User: The target is a DUF2971 domain-containing protein from Estrella lausannensis, and the binder is a 64-residue minibinder.

Target sequence: MFFPWINKLKDDPWEGRPSKLNFDENRIIPVRFVNGKDNPLEYRKLKDVLNRPGEIEEHMQAHLRMSRMFFINCWHMNDGESDSQWKIYGTSPFSMAVVSSFSLLSSAITDDKEIYGSRVSYYDPNNETTSEGNAFFLATHKRNAFIHEREFRLIYCDHSIIKTLDDPQGISVSIDLKILIQKVVISPLAPPWFVTEVKTFMQTHGLNMDCVQSELLNTW

Starting design: MDNEEFYLFYDFEPISEDEDDEGFRAFRQNFGLDGDEDDEEYEEVNEFLRELLRKIRRYKEENQ

Here is the predicted structure of the unmutated complex.
């Protein structure tokens, strides 16, 4: 199963970026000055901590490169079918959806890579800072404008990529398709022959799970 | 991760006259069906998908 590099995803130019508010010079941050243990937390303005000329800008640029670590595989979450998702992602009659679940996705992974799973959280980076305690925040947050995607991500993190000059396409993660696929749903607009072709392909390749045409546009 | 279903969409309609469209390529790549074309293990899958693409184009011409 292919995990594209997060920076190859072009739909949201803010993806993988922290909030600009994280680098506001007047932002109040907790700090602990270590000269041993038991130092209390202090609260200071960012400019009083990152106080060398250009240091805030350097810090910002380092954080903008942190997204380089992430390779993601994206799914859309629903309780049943979504008309809007068909209209965005499966617009032609010759489209289909592979349906899975959290338990099937997690059980289907046969790779030695450590794979994380998370819902995408939707937030307003114009009014909210990005958490700095967990770098995975960059791979698990999008702007509220994209809330309709209802995204779930499988995530691989490779710390070595931060220092490279190469822009990878992605990575492959080994999976068992017979575990992964709960069912296949074919476009509600598909002609009957297309439904038959997909069913035949699945039978030929030992994929015995359900393959059905969407009833989204059927009347009672 | 309650009882929700997870959906991954593929659209096999050709965008251009190019035989290797994005939907066909994306599907093969995502499920590990994009092996070496000289490999007999993948030739059967690729021939089926090429035949599917030809059928789609024929249907579109007949329903124009």
């Amino acid at each position: 199963m292919f995990f594209p590099w997060i920076n190859k995803l072009k739909d949201d130019p803010w993806e993988g970026r922290p909030s600009k508010l994280n680098f506001d010079e007047n932002r109040i941050i907790p700090v602990r000055f270590v000269n041993g243990k038991d130092n209390p937390l202090e609260y200071r303005k960012l400019k009083d901590v990152l106080n060398r000329p250009g240091e805030i800008e350097e810090h910002m640029q380092a954080h903008l490169r942190m997204s380089r670590m992430f390779f993601i595989n994206c799914w859309h979450m629903n309780d049943g079918e979504s008309d809007s998702q068909w209209k965005i992602y499966g617009t032609s009659p010759f489209s289909m959806a592979v349906v899975s679940s959290f338990s099937l996705l997690s059980s289907a992974i046969t790779d030695d890579k450590e794979i994380y799973g998370s819902r995408v959280s939707y937030y307003d980076p114009n009014n909210e800072t990005t958490s700095e305690g967990n770098a995975f925040f960059l791979a698990t947050h999008k702007r509220n404008a994209f809330i309709h995607e209802r995204e779930f991500r499988l995530i691989y993190c490779d710390h070595s990529i931060i220092k490279t000059l190469d822009d990878p396409q992605g990575i492959s993660v080994s999976i068992d398709l017979k575990i992964l696929i709960q069912k296949v749903v074919i476009s509600p607009l598909a002609p009957p022959w297309f439904v038959t072709e997909v069913k035949t392909f699945m039978q030929t390749h030992g994929l015995n799970m359900d393959c059905v045409q969407s009833e989204l546009l059927n009347t009672w | 991760m309650d009882n929700e279903e997870f959906y991954l969409f593929y659209d096999f309609e050709p965008i251009s006259e190019d035989e290797d469209d994005e939907g066909f390529r994306a599907f093969r790549q995502n499920f590990g069906l994009d092996g070496d074309e000289d490999d007999e293990e993948y030739e059967e899958v690729n021939e089926f998908l090429r035949e599917l693409l030809r059928k789609i184009r024929r249907y579109k011409e007949e329903n124009q």

How does the binder sit?

Expert: All structures and binding outcomes here are computer predictions, not measurements. The binder's strand, E5 to D11, pairs with target strands through backbone hydrogen bonds, including to H76, M96 and V98. Its first helix touches target F2 and L177, while its second lies across target F94, W193, F194 and F201.

User: What does the binder mutation E4R do? E4 forms salt bridges with target R119 and R150.

Expert: The candidate ties with the starting design in silico, so the parent stays. R4 puts a positive charge near target R119, and binder M1 loses its packing. These contacts appear dispensable.

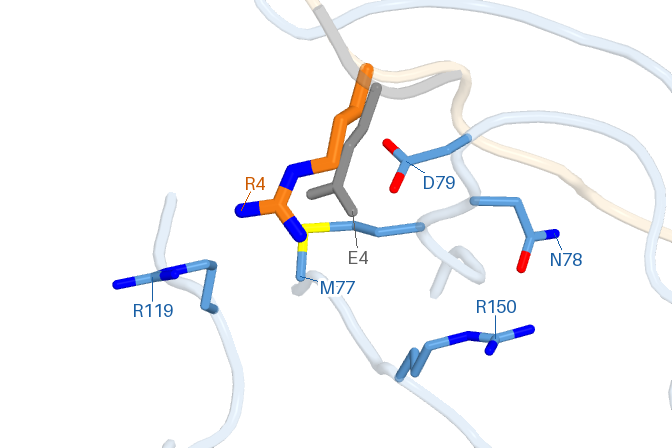
E4R near target R119 and R150, with the old side chain gray, the new one orange and target residues blue. The close-ups each come from a single predicted structure, whose polar contacts are dashed; a bond that most other predictions lack is treated as absent in the text.

User: What about F9N+Y59N? F9 nestles among target H76, Q85, W86, Y89 and A97, and Y59 rests on target F94, P191 and W193.

Expert: The pair underperforms in silico. N9 keeps only Y89, and N59 loses P191. Small polar groups probably cover these surfaces less well than rings, though either mutation could be responsible.

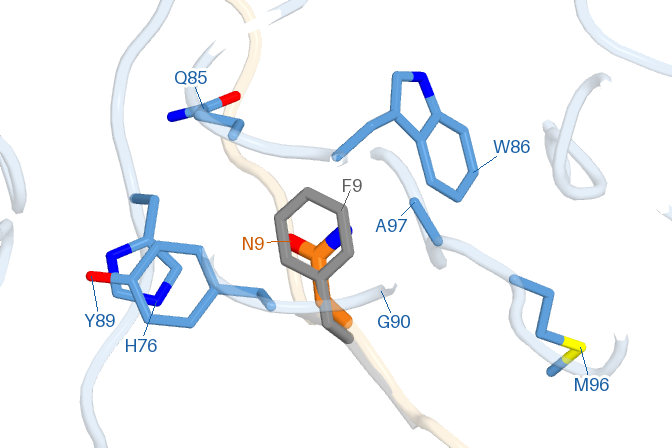
F9N beside target H76, Q85, W86 and Y89.

User: And Y7S? Y7 bonds to the backbone of target H76 and lies against N78, G80, E81 and V99.

Expert: The prediction barely moves, and the parent stands. S7 retains the backbone bond and trades the packing for a hydrogen bond to target N78, suggesting the ring is optional.

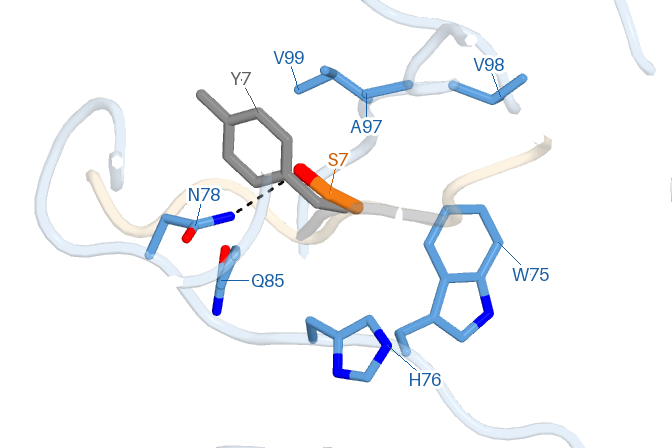
Y7S near target H76, N78 and V99.

User: I56 touches target F94 and W193. How does I56S fare?

Expert: It comes out behind in the prediction, with no reliable placement of the binder. Serine is probably too small and polar to fill the space against those aromatic rings.

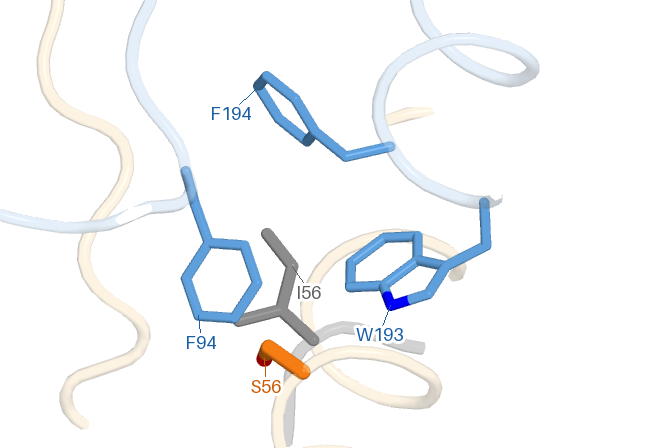
I56S with target F94, W193 and F194.

User: What happens with E13I, where the glutamate leans on target S92?

Expert: The parent outperforms it in silico. I13 only grazes target T91 and S92. A branched hydrophobic side chain may suit this polar loop poorly, but the contacts offer little explanation.

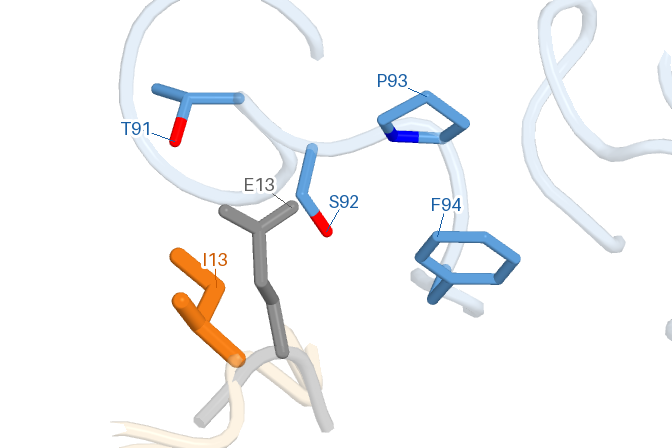
E13I beside target T91 and S92.

User: L8 packs against target W75 and pairs with the V98 backbone. What of L8K?

Expert: The two are level in the prediction, so L8 stays. K8 preserves both contacts and adds a hydrogen bond to the target C74 backbone. Its long hydrocarbon stem probably stands in for leucine.

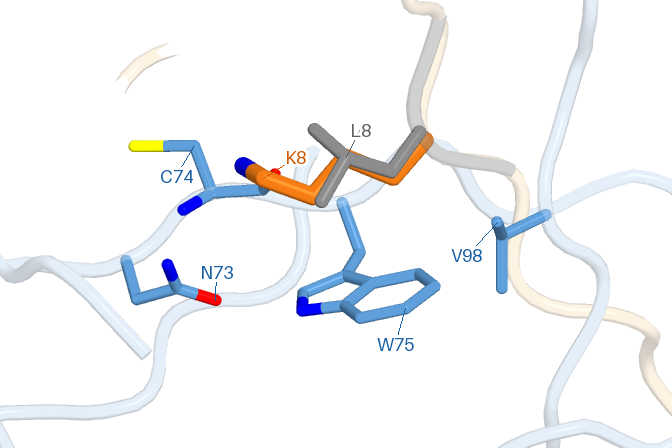
L8K with target C74, W75 and V98.

User: How about D11E+F31I? D11 hydrogen-bonds to target T91 and S92 and touches S95, while F31 meets target V98 and L177.

Expert: There is little change in silico, and neither is kept. E11 still bonds to that loop and also reaches target Y89 and G90. I31 has no lasting contact, and binder N30 loses its bonds to target F2. Gains and losses may cancel, or both may matter little.

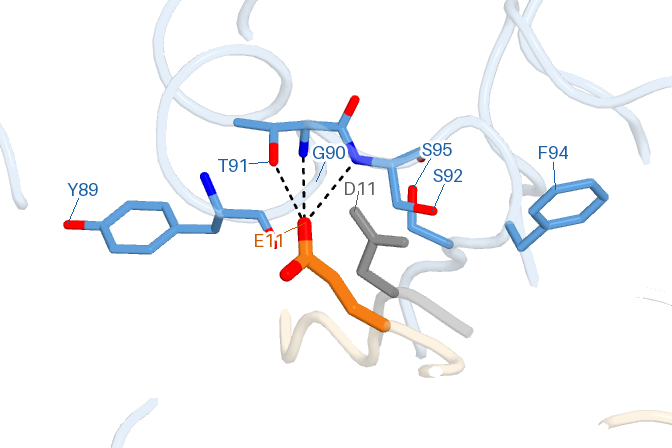
D11E along target Y89, G90, T91 and S92.

User: What does F9Q+E13F give? F9 occupies the pocket by target W86 and Y89, and E13 touches target S92.

Expert: This candidate comes out behind in the prediction and has no dependable pose. Both polar replacements of F9 fare poorly, consistent with a pocket that prefers a ring, but neither is tested alone.

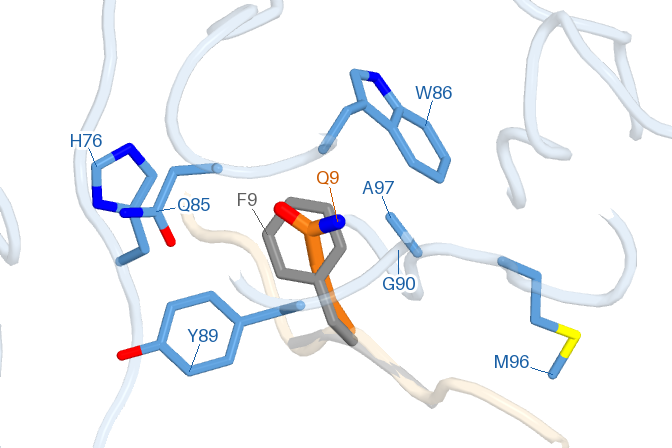
F9Q among target H76, Q85, W86 and Y89.

User: Consider E5I+Y7R+F12K+I56V. On the target, E5 pairs with N78 and forms a salt bridge with K183, Y7 pairs with H76, F12 contacts F94 and M96, and I56 meets F94 and W193.

Expert: It underperforms by a wide margin in silico, and the binder cannot be placed with confidence. Putting a charge at hydrophobic position 12 and shortening I56 are plausible causes, but the mutations cannot be separated.

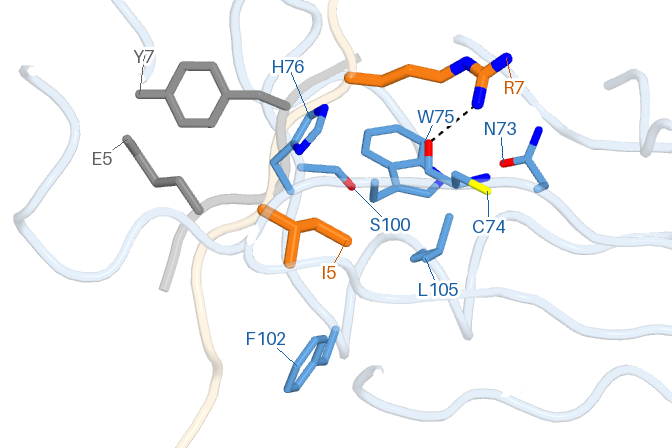
E5I and Y7R, with target residues including W75, H76 and F102.

User: And D2Y+F6L+V45T+I56T? D2 has no stable contact. F6 sits among target W75, M77, F102, L105 and F152, V45 touches target F201 and H205, and I56 rests on target F94 and W193.

Expert: The prediction puts it behind the parent, again without a trustworthy pose. Smaller or more polar side chains may weaken the hydrophobic packing. Only position 56 has separate evidence, from I56S.

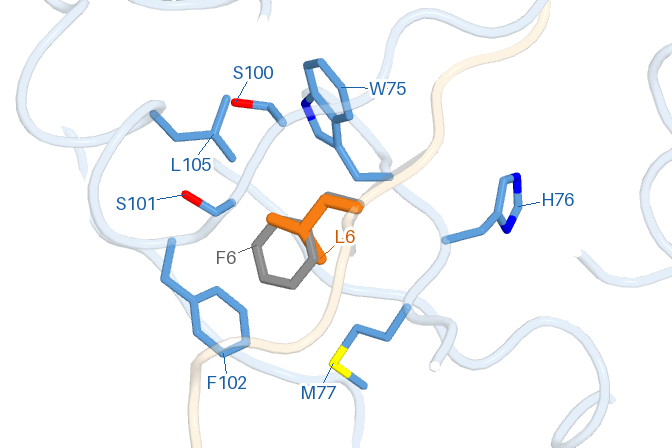
F6L with target W75, M77, F102 and L105.

User: What about Y42R+F48W? Y42 makes no steady contact, and F48 lies on target F201.

Expert: The pair outperforms the parent in silico and replaces it. W48 keeps F201, and both packs against and hydrogen-bonds to target E197, while R42 stays off the interface. The larger ring may cover the target helix better, though R42 could contribute by offsetting the binder's negative charge.

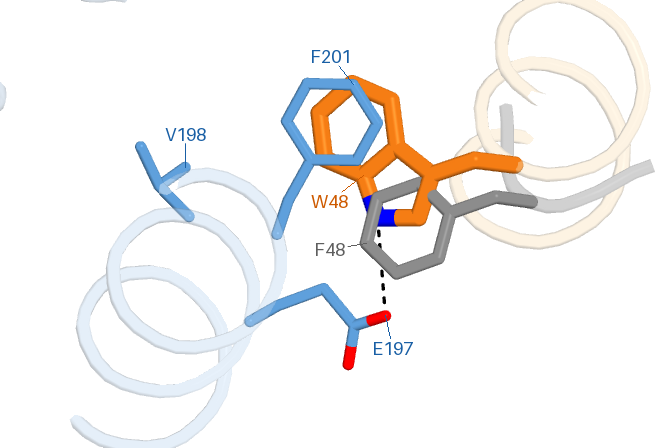
F48W beside target E197, V198 and F201.

User: N30 hydrogen-bonds to target N73 and the F2 backbone. How does N30S do?

Expert: It comes out ahead in the prediction and is carried forward. S30 gives up those bonds and merely brushes target M1, I175 and L177. Binder F27 and F31 now reach target F201, and Y10 meets target M96, although W48 loses its hydrogen bond. The benefit may come from the first helix settling differently.

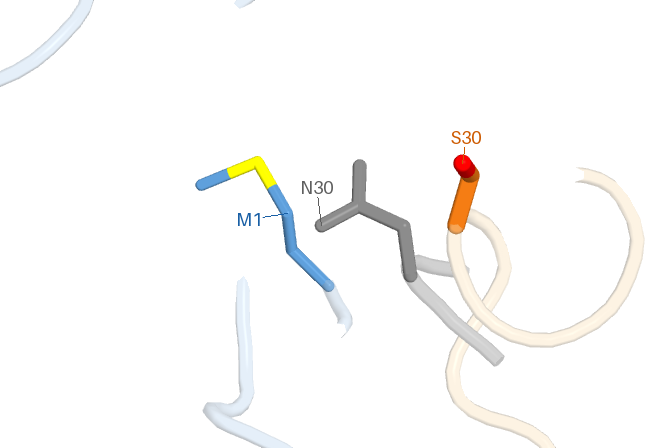
N30S near target M1, with the old binder laid onto the new pose.

User: G35 is a loop residue with no steady target contact. What does G35Y do?

Expert: It underperforms the new parent in silico. Y35 finds no lasting partner either, so the contacts do not explain the result. The loop may need glycine's flexibility.

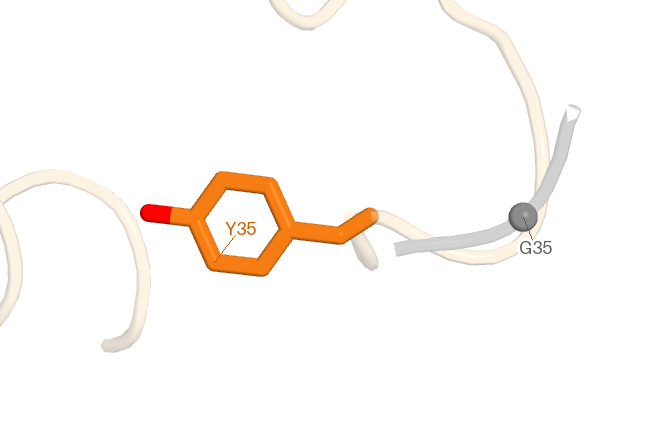
G35Y, with the old binder laid onto the new pose and no target residue close enough to draw.

User: How does E5K+P14K+S30D+N46A compare? E5 pairs with target N78, touches V99 and forms a salt bridge with K183. S30 skims target M1, I175 and L177, while P14 and N46 have no firm contacts.

Expert: This set comes out ahead in the prediction and becomes the parent. K5 keeps N78 and V99 and hydrogen-bonds to target Q182. D30 packs against target M1 and bonds to the F2 backbone. K14 just reaches target I88 and T91, and A46 remains out of contact. Binder F12 and E13 also gain packing on target F94. Any of these could help, and no single mutation can take the credit.

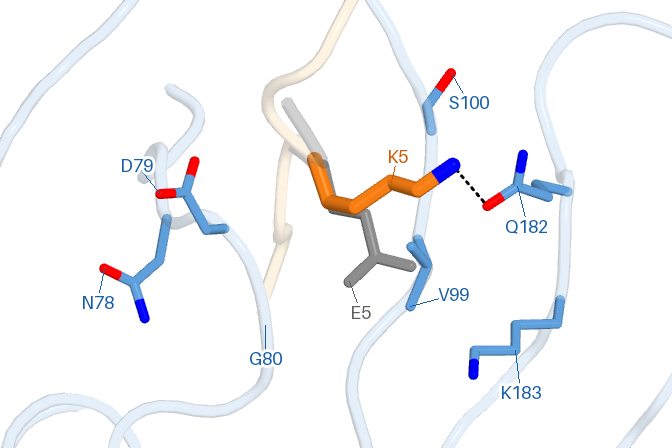
E5K with target N78, V99, Q182 and K183.

User: E13 now touches target S92 and F94. What about E13G?

Expert: It matches the parent in silico and is not adopted. G13 hydrogen-bonds to both residues through its backbone, which may make up for the missing side chain.

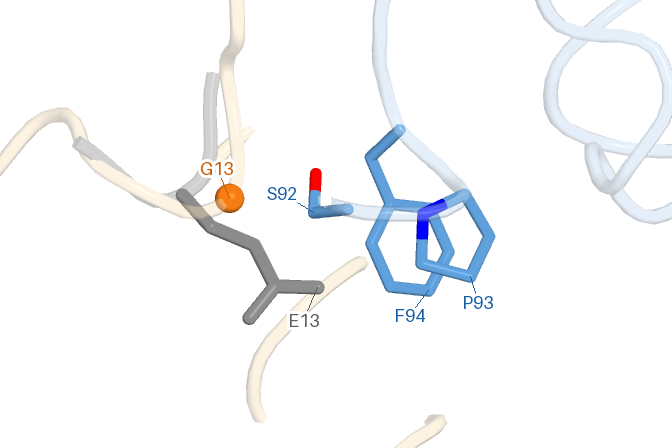
E13G beside target S92, P93 and F94.

User: And L52P? L52 packs against target F194 and E197.

Expert: It comes out far behind in the prediction. P52 loses F194 and hardly reaches E197, and binder V45 loses target F201. Proline lacks the backbone hydrogen a helix needs, so it probably distorts the second helix as well as removing packing.

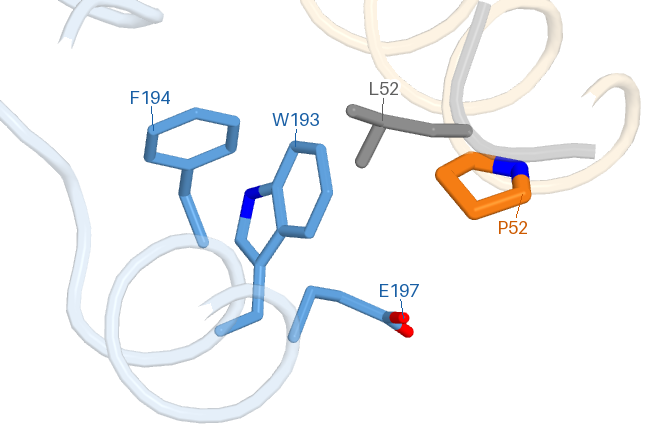
L52P facing target W193, F194 and E197.

User: Which design is best overall, and what does this target want?

Expert: The best carries E5K+P14K+N30D+Y42R+N46A+F48W. It far outperforms the start in silico, with a confidently predicted interface.

Final design: MDNEKFYLFYDFEKISEDEDDEGFRAFRQDFGLDGDEDDEEREEVAEWLRELLRKIRRYKEENQ

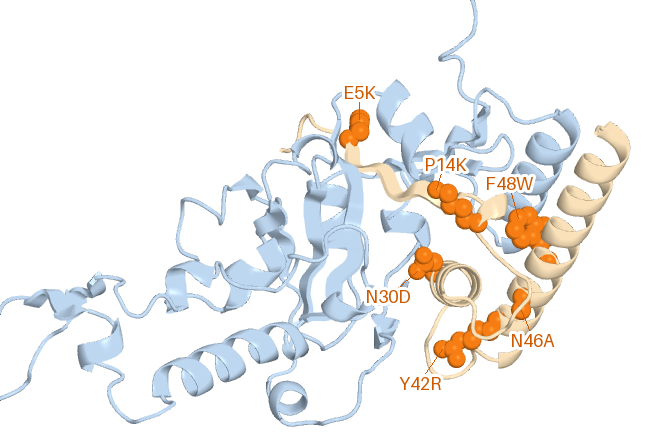
The final complex, with the target pale blue, the binder pale orange and side chains that differ from the start as orange spheres.

The predictions favor a binder strand paired with the target's strands, with aromatic F6 by target W75 and F102, F9 by target W86 and Y89, and F12 by target F94 and M96. The evidence for those rings comes only from combined mutations. They also favor an unbroken second helix that lays hydrophobic W48, L52, I56 and Y59 across target F201, F194, W193 and F94, supported by first-helix packing on F201.

Binder positions 4, 7 and 8 tolerate the polar or charged replacements tried singly. Position 30 does well with serine or, alongside other mutations, aspartate, and position 13 accepts glutamate or glycine. The predictions argue against proline at 52, a small polar residue at 56, isoleucine at 13, tyrosine at 35 and, less certainly, polar replacements for F9.